Designing a minibinder against a Planctomycetota GxxExxY protein

An arginine sits in the middle of the site on this target, a GxxExxY protein from Planctomycetota. It projects from a helix, offering both a charged tip and a long hydrocarbon stem to pack against.

Target sequence: MHENNHSPRGRRSVPLSDLDPALTEISRRVIGCAIETHKELGPGYPIDIYRKALMHELKHEEISHETDKPFKVEFDGEEIGTVTADMYVGDRFLLKLLADSNEVDGGARSELRATLRAADLELGLIINFGQRRLKDGLVRVLNPDALRDDDEYEEEDEHEYAAQAGEE

Starting binder, 64 residues: DEYVELFMEHHMTGTPDEQREQLALSEEALLAELERQGSSPETIERFMREYREFRRRVEARIAQ

This is the structural model for those sequences.
């Protein structure tokens, strides 16, 4: 009854947007920093410029972060390599940073999702500073394994917001 | 306002009432985090004031 795992009976225990409020708040603050970075610089610089500017904004906002954070990848219980997150924020949130004039593609989403799986973390954000509007360069990525108990999106959560914004 | 637009696209789902609840929970989480990390009263006041202003703008959009 109350203790059983989620059932697909119309009681969804956690929709995607009901992530831990602390995690949602970290994401909100990071987006604010990304907006300021993009507003100050505009598109066209190499990614290293945006990474350093974003770090400056995060420090100003007192948001802890690490760059180039490695995570181990295991296969059958053995470490077989590492993957690296461009930035690891607040001990809970991963970023993939791009400065590309093209839109974020499925490869970038798949890479960040894989890194989230290796890190056993719930949420990451792709930030492509190369777009004229920052809005067009932000892509949220979820790790189904970290959300599996309460999340019906496991098959499709690498896709854009369309699945989430389906309500009108 | 680009910040509000992006926040709603990335963090807001559900009915307007559910969205308002999400905003309230996020406000509580922000305050709790600032207190936990020992932020000065002046820092807390500034961040919470900025959050409440942001929250008002989001709620205005929810009401539309």

All structures and binding outcomes here come from prediction, and none has been measured.

The arginine is target R28, which initially meets Y3 and F7 from the binder's first helix and Y51 and F54 from its third. The first helix also covers target I31, I35 and L138, while the second lies along target P21, A22, E25 and R29. Each candidate is made from the current lead, the best design so far, and its mutations carry forward only if it takes that place.

The first candidate combines E2V and L25I. Binder E2 grazes target I35, L134 and K135, and L25 rests on target P21. The pair is predicted to diminish binding. No reliable bound arrangement emerges, so contacts cannot explain the loss, though both new side chains are beta-branched and may suit a helix less well.

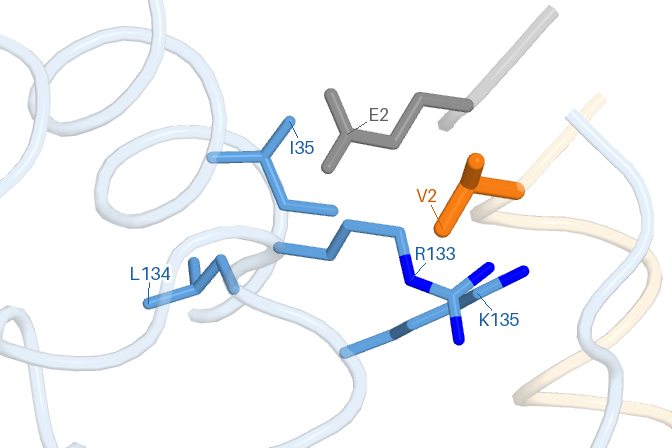
E2V beside target I35, R133, L134 and K135, with the old side chain gray, the new one orange and target residues blue. Throughout, dashed lines are the polar contacts of just the one model drawn; the text follows the consensus of the predictions, so the two can differ.

L6A shortens a leucine lying against target I31, I35, K135 and L138, while F47H replaces a third-helix ring that skims target R29 and E61. This candidate is predicted to boost binding and becomes the current lead. H47 hydrogen-bonds to target E61. A6 makes little contact, but binder E2 now settles against target I35 and K135, suggesting that the smaller residue lets the helix seat differently.

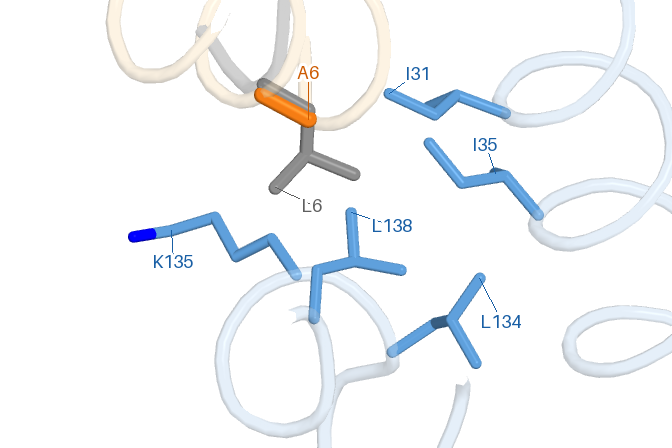
L6A among target I31, I35, L134, K135 and L138.

Next come E2M and E21R. Binder E2 hydrogen-bonds to the backbone of target L134 and K135, whereas E21 has no lasting partner. Predicted binding is essentially unchanged, and the current lead stays. M2 lies against target I35, R133, L134 and K135, perhaps replacing the hydrogen bonds with packing of similar value.

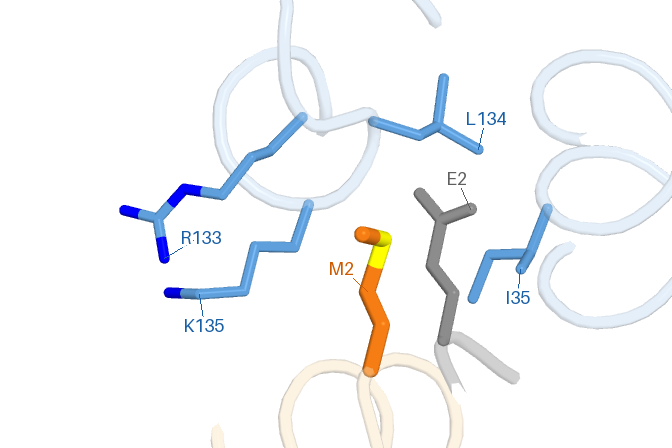
E2M beside target I35, R133, L134 and K135.

M12F alters a binder loop residue that brushes target L16, and Q37E alters a second-helix residue hydrogen-bonded to the backbone of target E62. Together they are predicted to diminish binding. The binder cannot be placed with confidence, although a new negative charge near a target glutamate is a plausible liability.

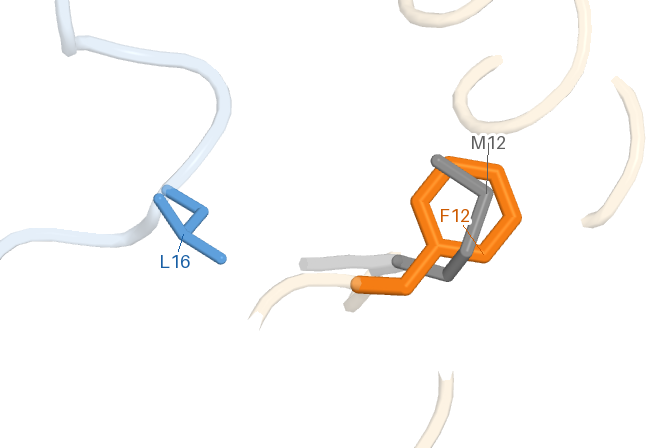
M12F near target L16.

Another candidate pairs M12F with E21L, changing the methionine near target L16 and a glutamate without steady contacts. The prediction is for diminished binding. F12 still only brushes target L16, L21 finds no partner, and binder A6 gains contact with target K135. These contacts do not explain the decline.

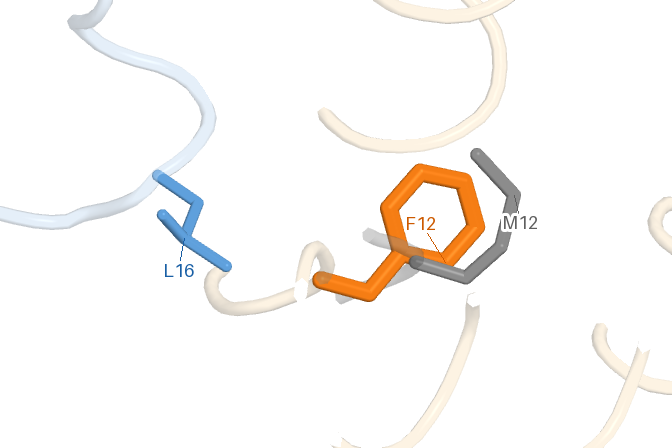
M12F, made alongside E21L, near target L16.

In H10Y with L25V, the outgoing histidine touches target L138 and makes a backbone hydrogen bond to target R140, and the leucine touches target P21. Modelled binding stays about level, so neither mutation is kept. Y10 adds packing against target I31 and R140, but binder A29 loses target A22 and H47 loses its bond to target E61. Gains and losses may cancel.

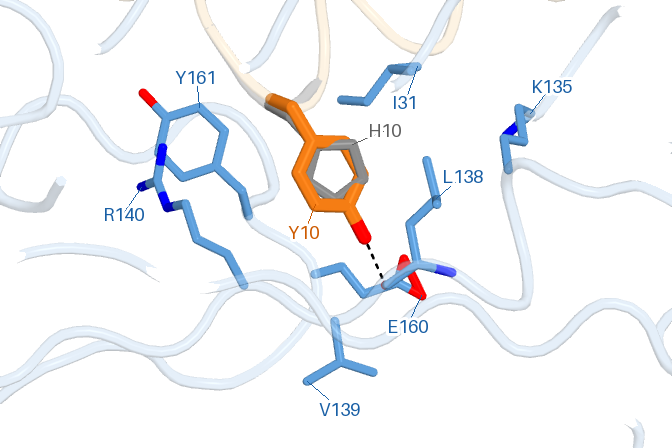
H10Y with nearby target residues including I31, L138 and R140.

S26A and L34I both fall in the second helix, where S26 lightly touches target T24 and E25 and L34 just reaches target R29. They are predicted to diminish binding. With no dependable model of the complex, the cause remains open.

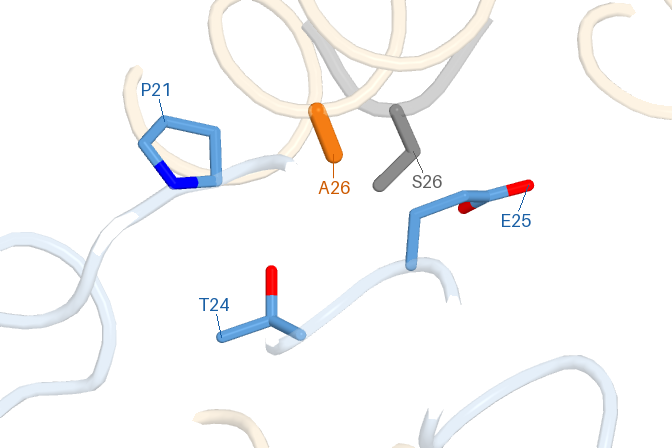
S26A facing target P21, T24 and E25.

Y3L, T13S and S26M arrive together. Binder Y3 hydrogen-bonds to target R28 and covers target I31, G32 and I35; T13 touches target L16; and S26 hardly reaches the target helix. The combination is predicted to boost binding greatly and becomes the current lead. L3 keeps the hydrophobic patch without the hydrogen bonds, S13 makes little contact, and M26 spreads across target P21, T24, E25 and R28. Methionine plausibly fills space that serine leaves empty, though no mutation can be credited alone.

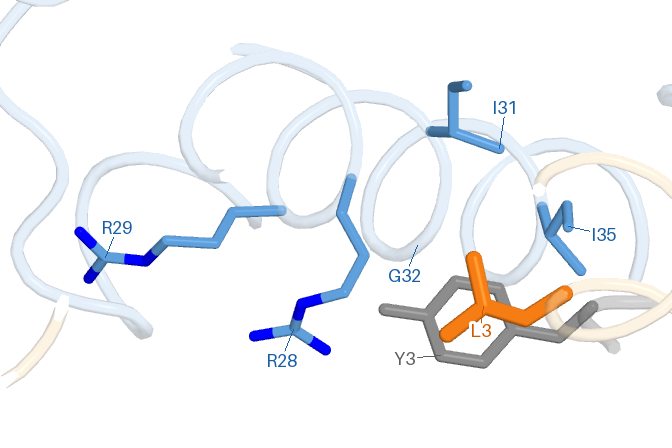
Y3L against target R28, R29, I31, G32 and I35.

The next candidate carries F7Y, M26F and A29G. Binder F7 sits on target T24 and R28, M26 shares those partners, and A29 meets target A22. Predicted binding is sharply diminished. The binder adopts a different placement, with Y7 on target K135 and D136 and F26 on target I35, L134, K135 and L138. The bulkier side chains may not fit the original site, and glycine may loosen the second helix.

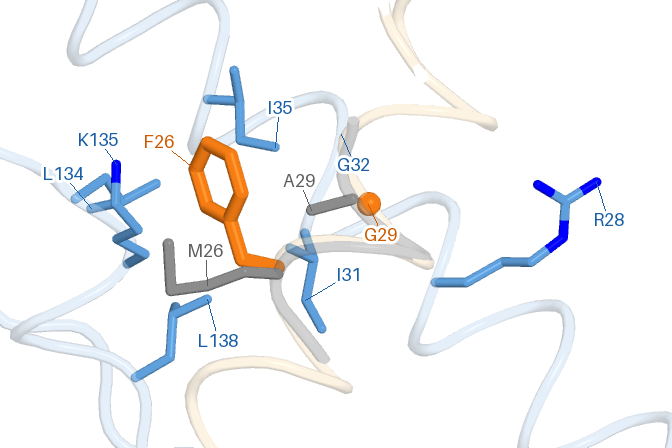
M26F and A29G near target R28, I31, I35 and K135, with the old binder laid onto the new pose.

F7Y is also tried with L30I, changing the ring on target T24 and R28 and a leucine on target E25 and R29. This pair is predicted to diminish binding greatly. Y7 keeps its partners, but the binder shifts: I30 retains only target E25, and neighboring residues lose contacts with target P21, A22 and R28. Either the added hydroxyl or the beta branch could displace the second helix.

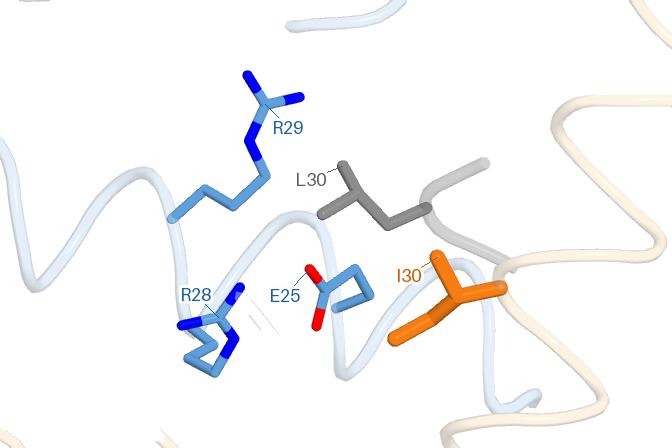
L30I beside target E25, R28 and R29.

In the third helix, T43E replaces a threonine hydrogen-bonded to target E62, and F54Q removes a ring from target R28. Binding is strongly diminished in the prediction. The binder sits differently, and neither new residue holds a contact. Charge repulsion and lost cover for the arginine are both possible causes.

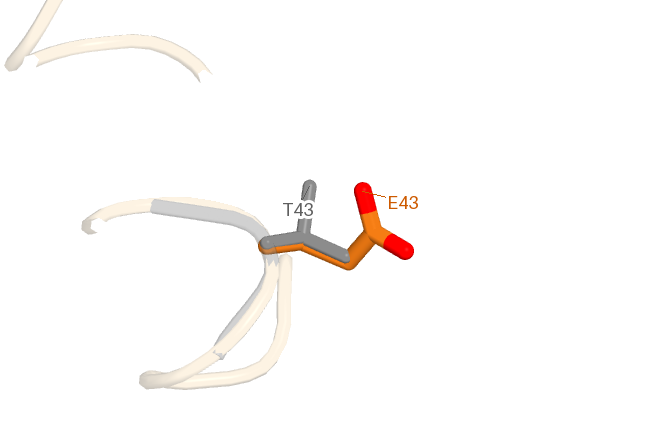
T43E, with the old binder laid onto the new pose and no target residue close enough to draw.

F7N, L30Y and R46L change, respectively, the ring on target T24 and R28, the leucine on target E25 and R29, and an arginine salt-bridged to target E61. The trio is predicted to diminish binding severely. No convincing complex forms, perhaps because hydrophobic packing and a charge pair disappear together.

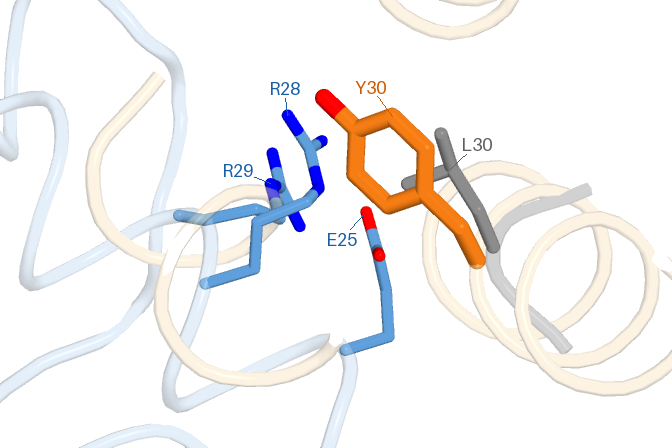
L30Y near target E25, R28 and R29, with the variant laid onto the earlier design's pose.

H11F replaces a histidine that touches target T24 and hydrogen-bonds to target S27, while L30R replaces the leucine over target E25 and R29. The candidate is predicted to boost binding and takes over as the current lead. F11 contacts target T24, S27, I31, L123, L125 and R140, spanning helix and strands. R30 keeps the leucine's partners and forms a salt bridge with target E25, despite the positive target R28 and R29 nearby. Both the wider nonpolar contact and the charge pair may contribute.

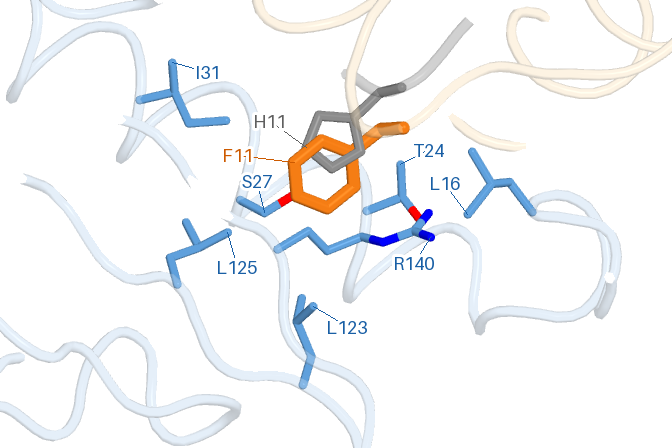
H11F among target T24, S27, I31, L123, L125 and R140.

L3I, F7Q and M26V follow. Binder L3 covers target R28, I31, G32 and I35, F7 covers target T24 and R28, and M26 covers target P21, T24 and E25. The set is predicted to diminish binding greatly. I3 now meets target I35 and E36, Q7 hydrogen-bonds to the backbone of target R28, and V26 keeps the methionine's partners. The new bond probably cannot repay the lost nonpolar packing.

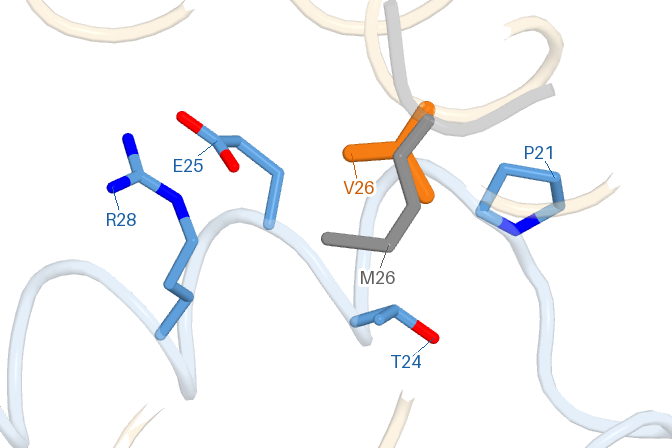
M26V facing target P21, T24, E25 and R28.

R30Q and Y51F change two binder residues that lie against target E25, the first also through a salt bridge. They are expected to diminish binding. Q30 hydrogen-bonds to target E25 but leaves target R29, while F51 touches target E25 and R28. Losing the charge pair may outweigh the relief from like charges, though the missing tyrosine hydroxyl could also matter.

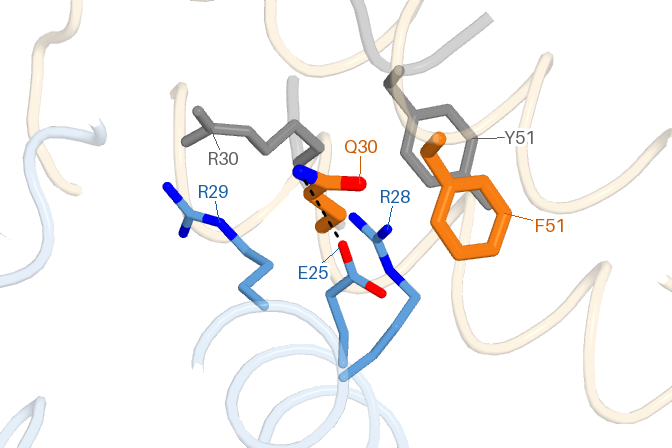
R30Q and Y51F around target E25, R28 and R29.

F11V shrinks the residue that reaches target I31, L123 and L125, and A29Y enlarges one resting on target P21 and A22. Computed binding is diminished. V11 keeps target T24 and S27 but falls short of that hydrophobic group, and the added contact of Y29 with target E25 apparently does not compensate.

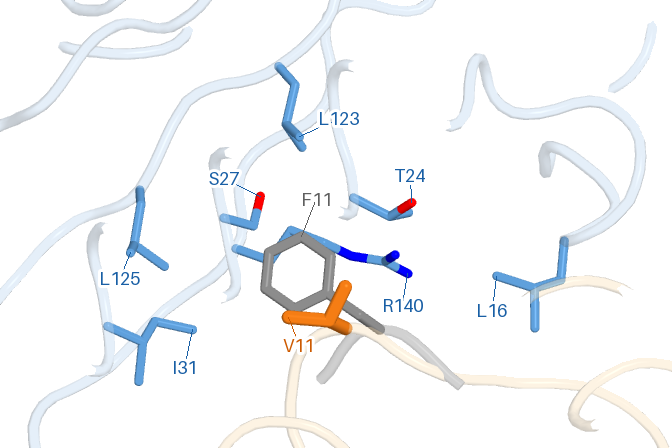
F11V among target T24, S27, I31, L123, L125 and R140.

M26D changes the methionine on target P21, T24 and E25, and Q37A changes a glutamine that now has no stable partner. The pair is predicted to diminish binding. D26 retains only target P21, and A37 makes no steady contact. A short acidic side chain is probably a poor neighbor for target E25.

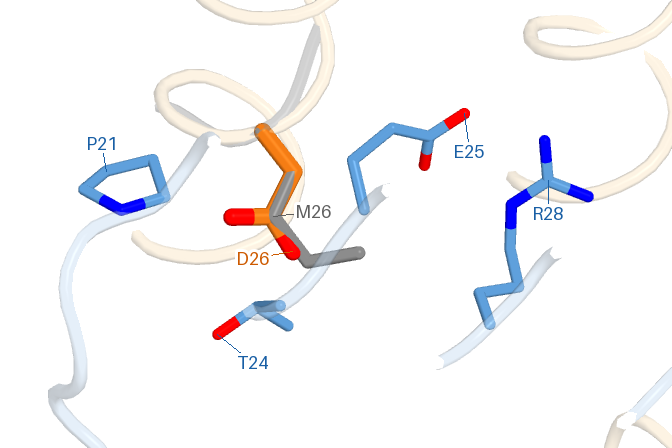
M26D facing target P21, T24, E25 and R28.

L3R and F7M replace the leucine on target R28, I31, G32 and I35 and the ring on target T24 and R28. They are predicted to diminish binding sharply. No trustworthy placement results, but a positive charge would plausibly be unwelcome on a nonpolar patch beside an arginine.

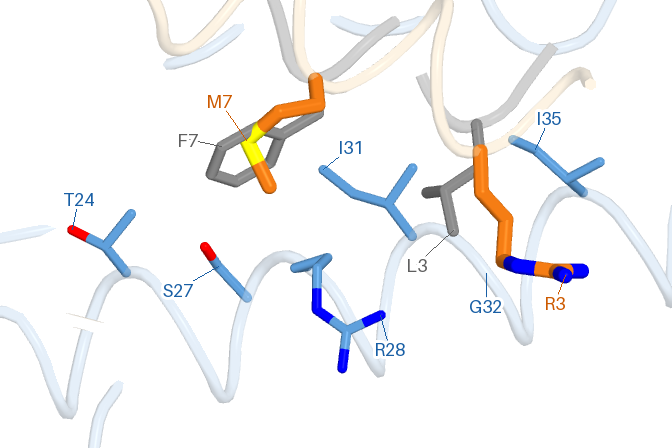
L3R and F7M near target T24, R28, I31 and I35, with the variant laid onto the earlier design's pose.

The best design carries Y3L, L6A, H11F, T13S, S26M, L30R and F47H. Together these are predicted to boost binding greatly over the start, and the interface is modelled with confidence.

Final sequence: DELVEAFMEHFMSGTPDEQREQLALMEEARLAELERQGSSPETIERHMREYREFRRRVEARIAQ

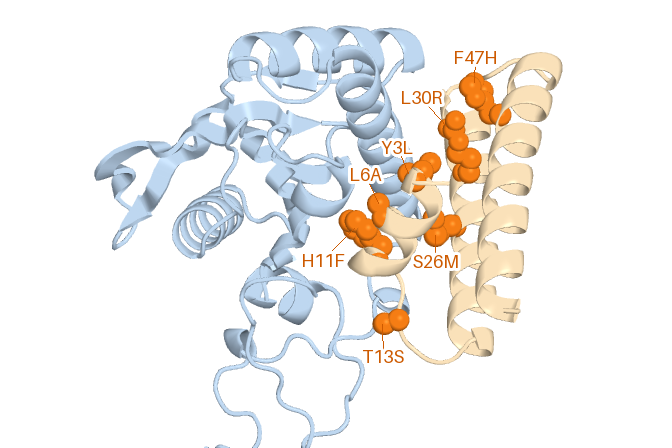
The final complex, with the target pale blue, the binder pale orange and side chains that differ from the start as orange spheres.

The predictions favor a largely nonpolar face on the binder's first helix: leucine at position 3 over target I31, G32 and I35, phenylalanine at 7 on target T24 and R28, and phenylalanine at 11 reaching target L123 and L125. Alanine suffices at 6. At the margins, binder position 2 accepts glutamate or methionine, and position 10 accepts histidine or tyrosine while keeping its backbone hydrogen bond to target R140. On the second helix, they favor flexible methionine at 26, alanine at 29, and arginine at 30 to pair with target E25. From the third helix, binder Y51 and F54 rest on target E25 and R28, respectively.

Because mutations come in groups, the cautions are inferences too. The predictions argue against replacing binder F7, since every candidate that does so fares far worse. They also disfavor charge at positions 3 and 26, a short side chain at 11, and loss of the ring at 54.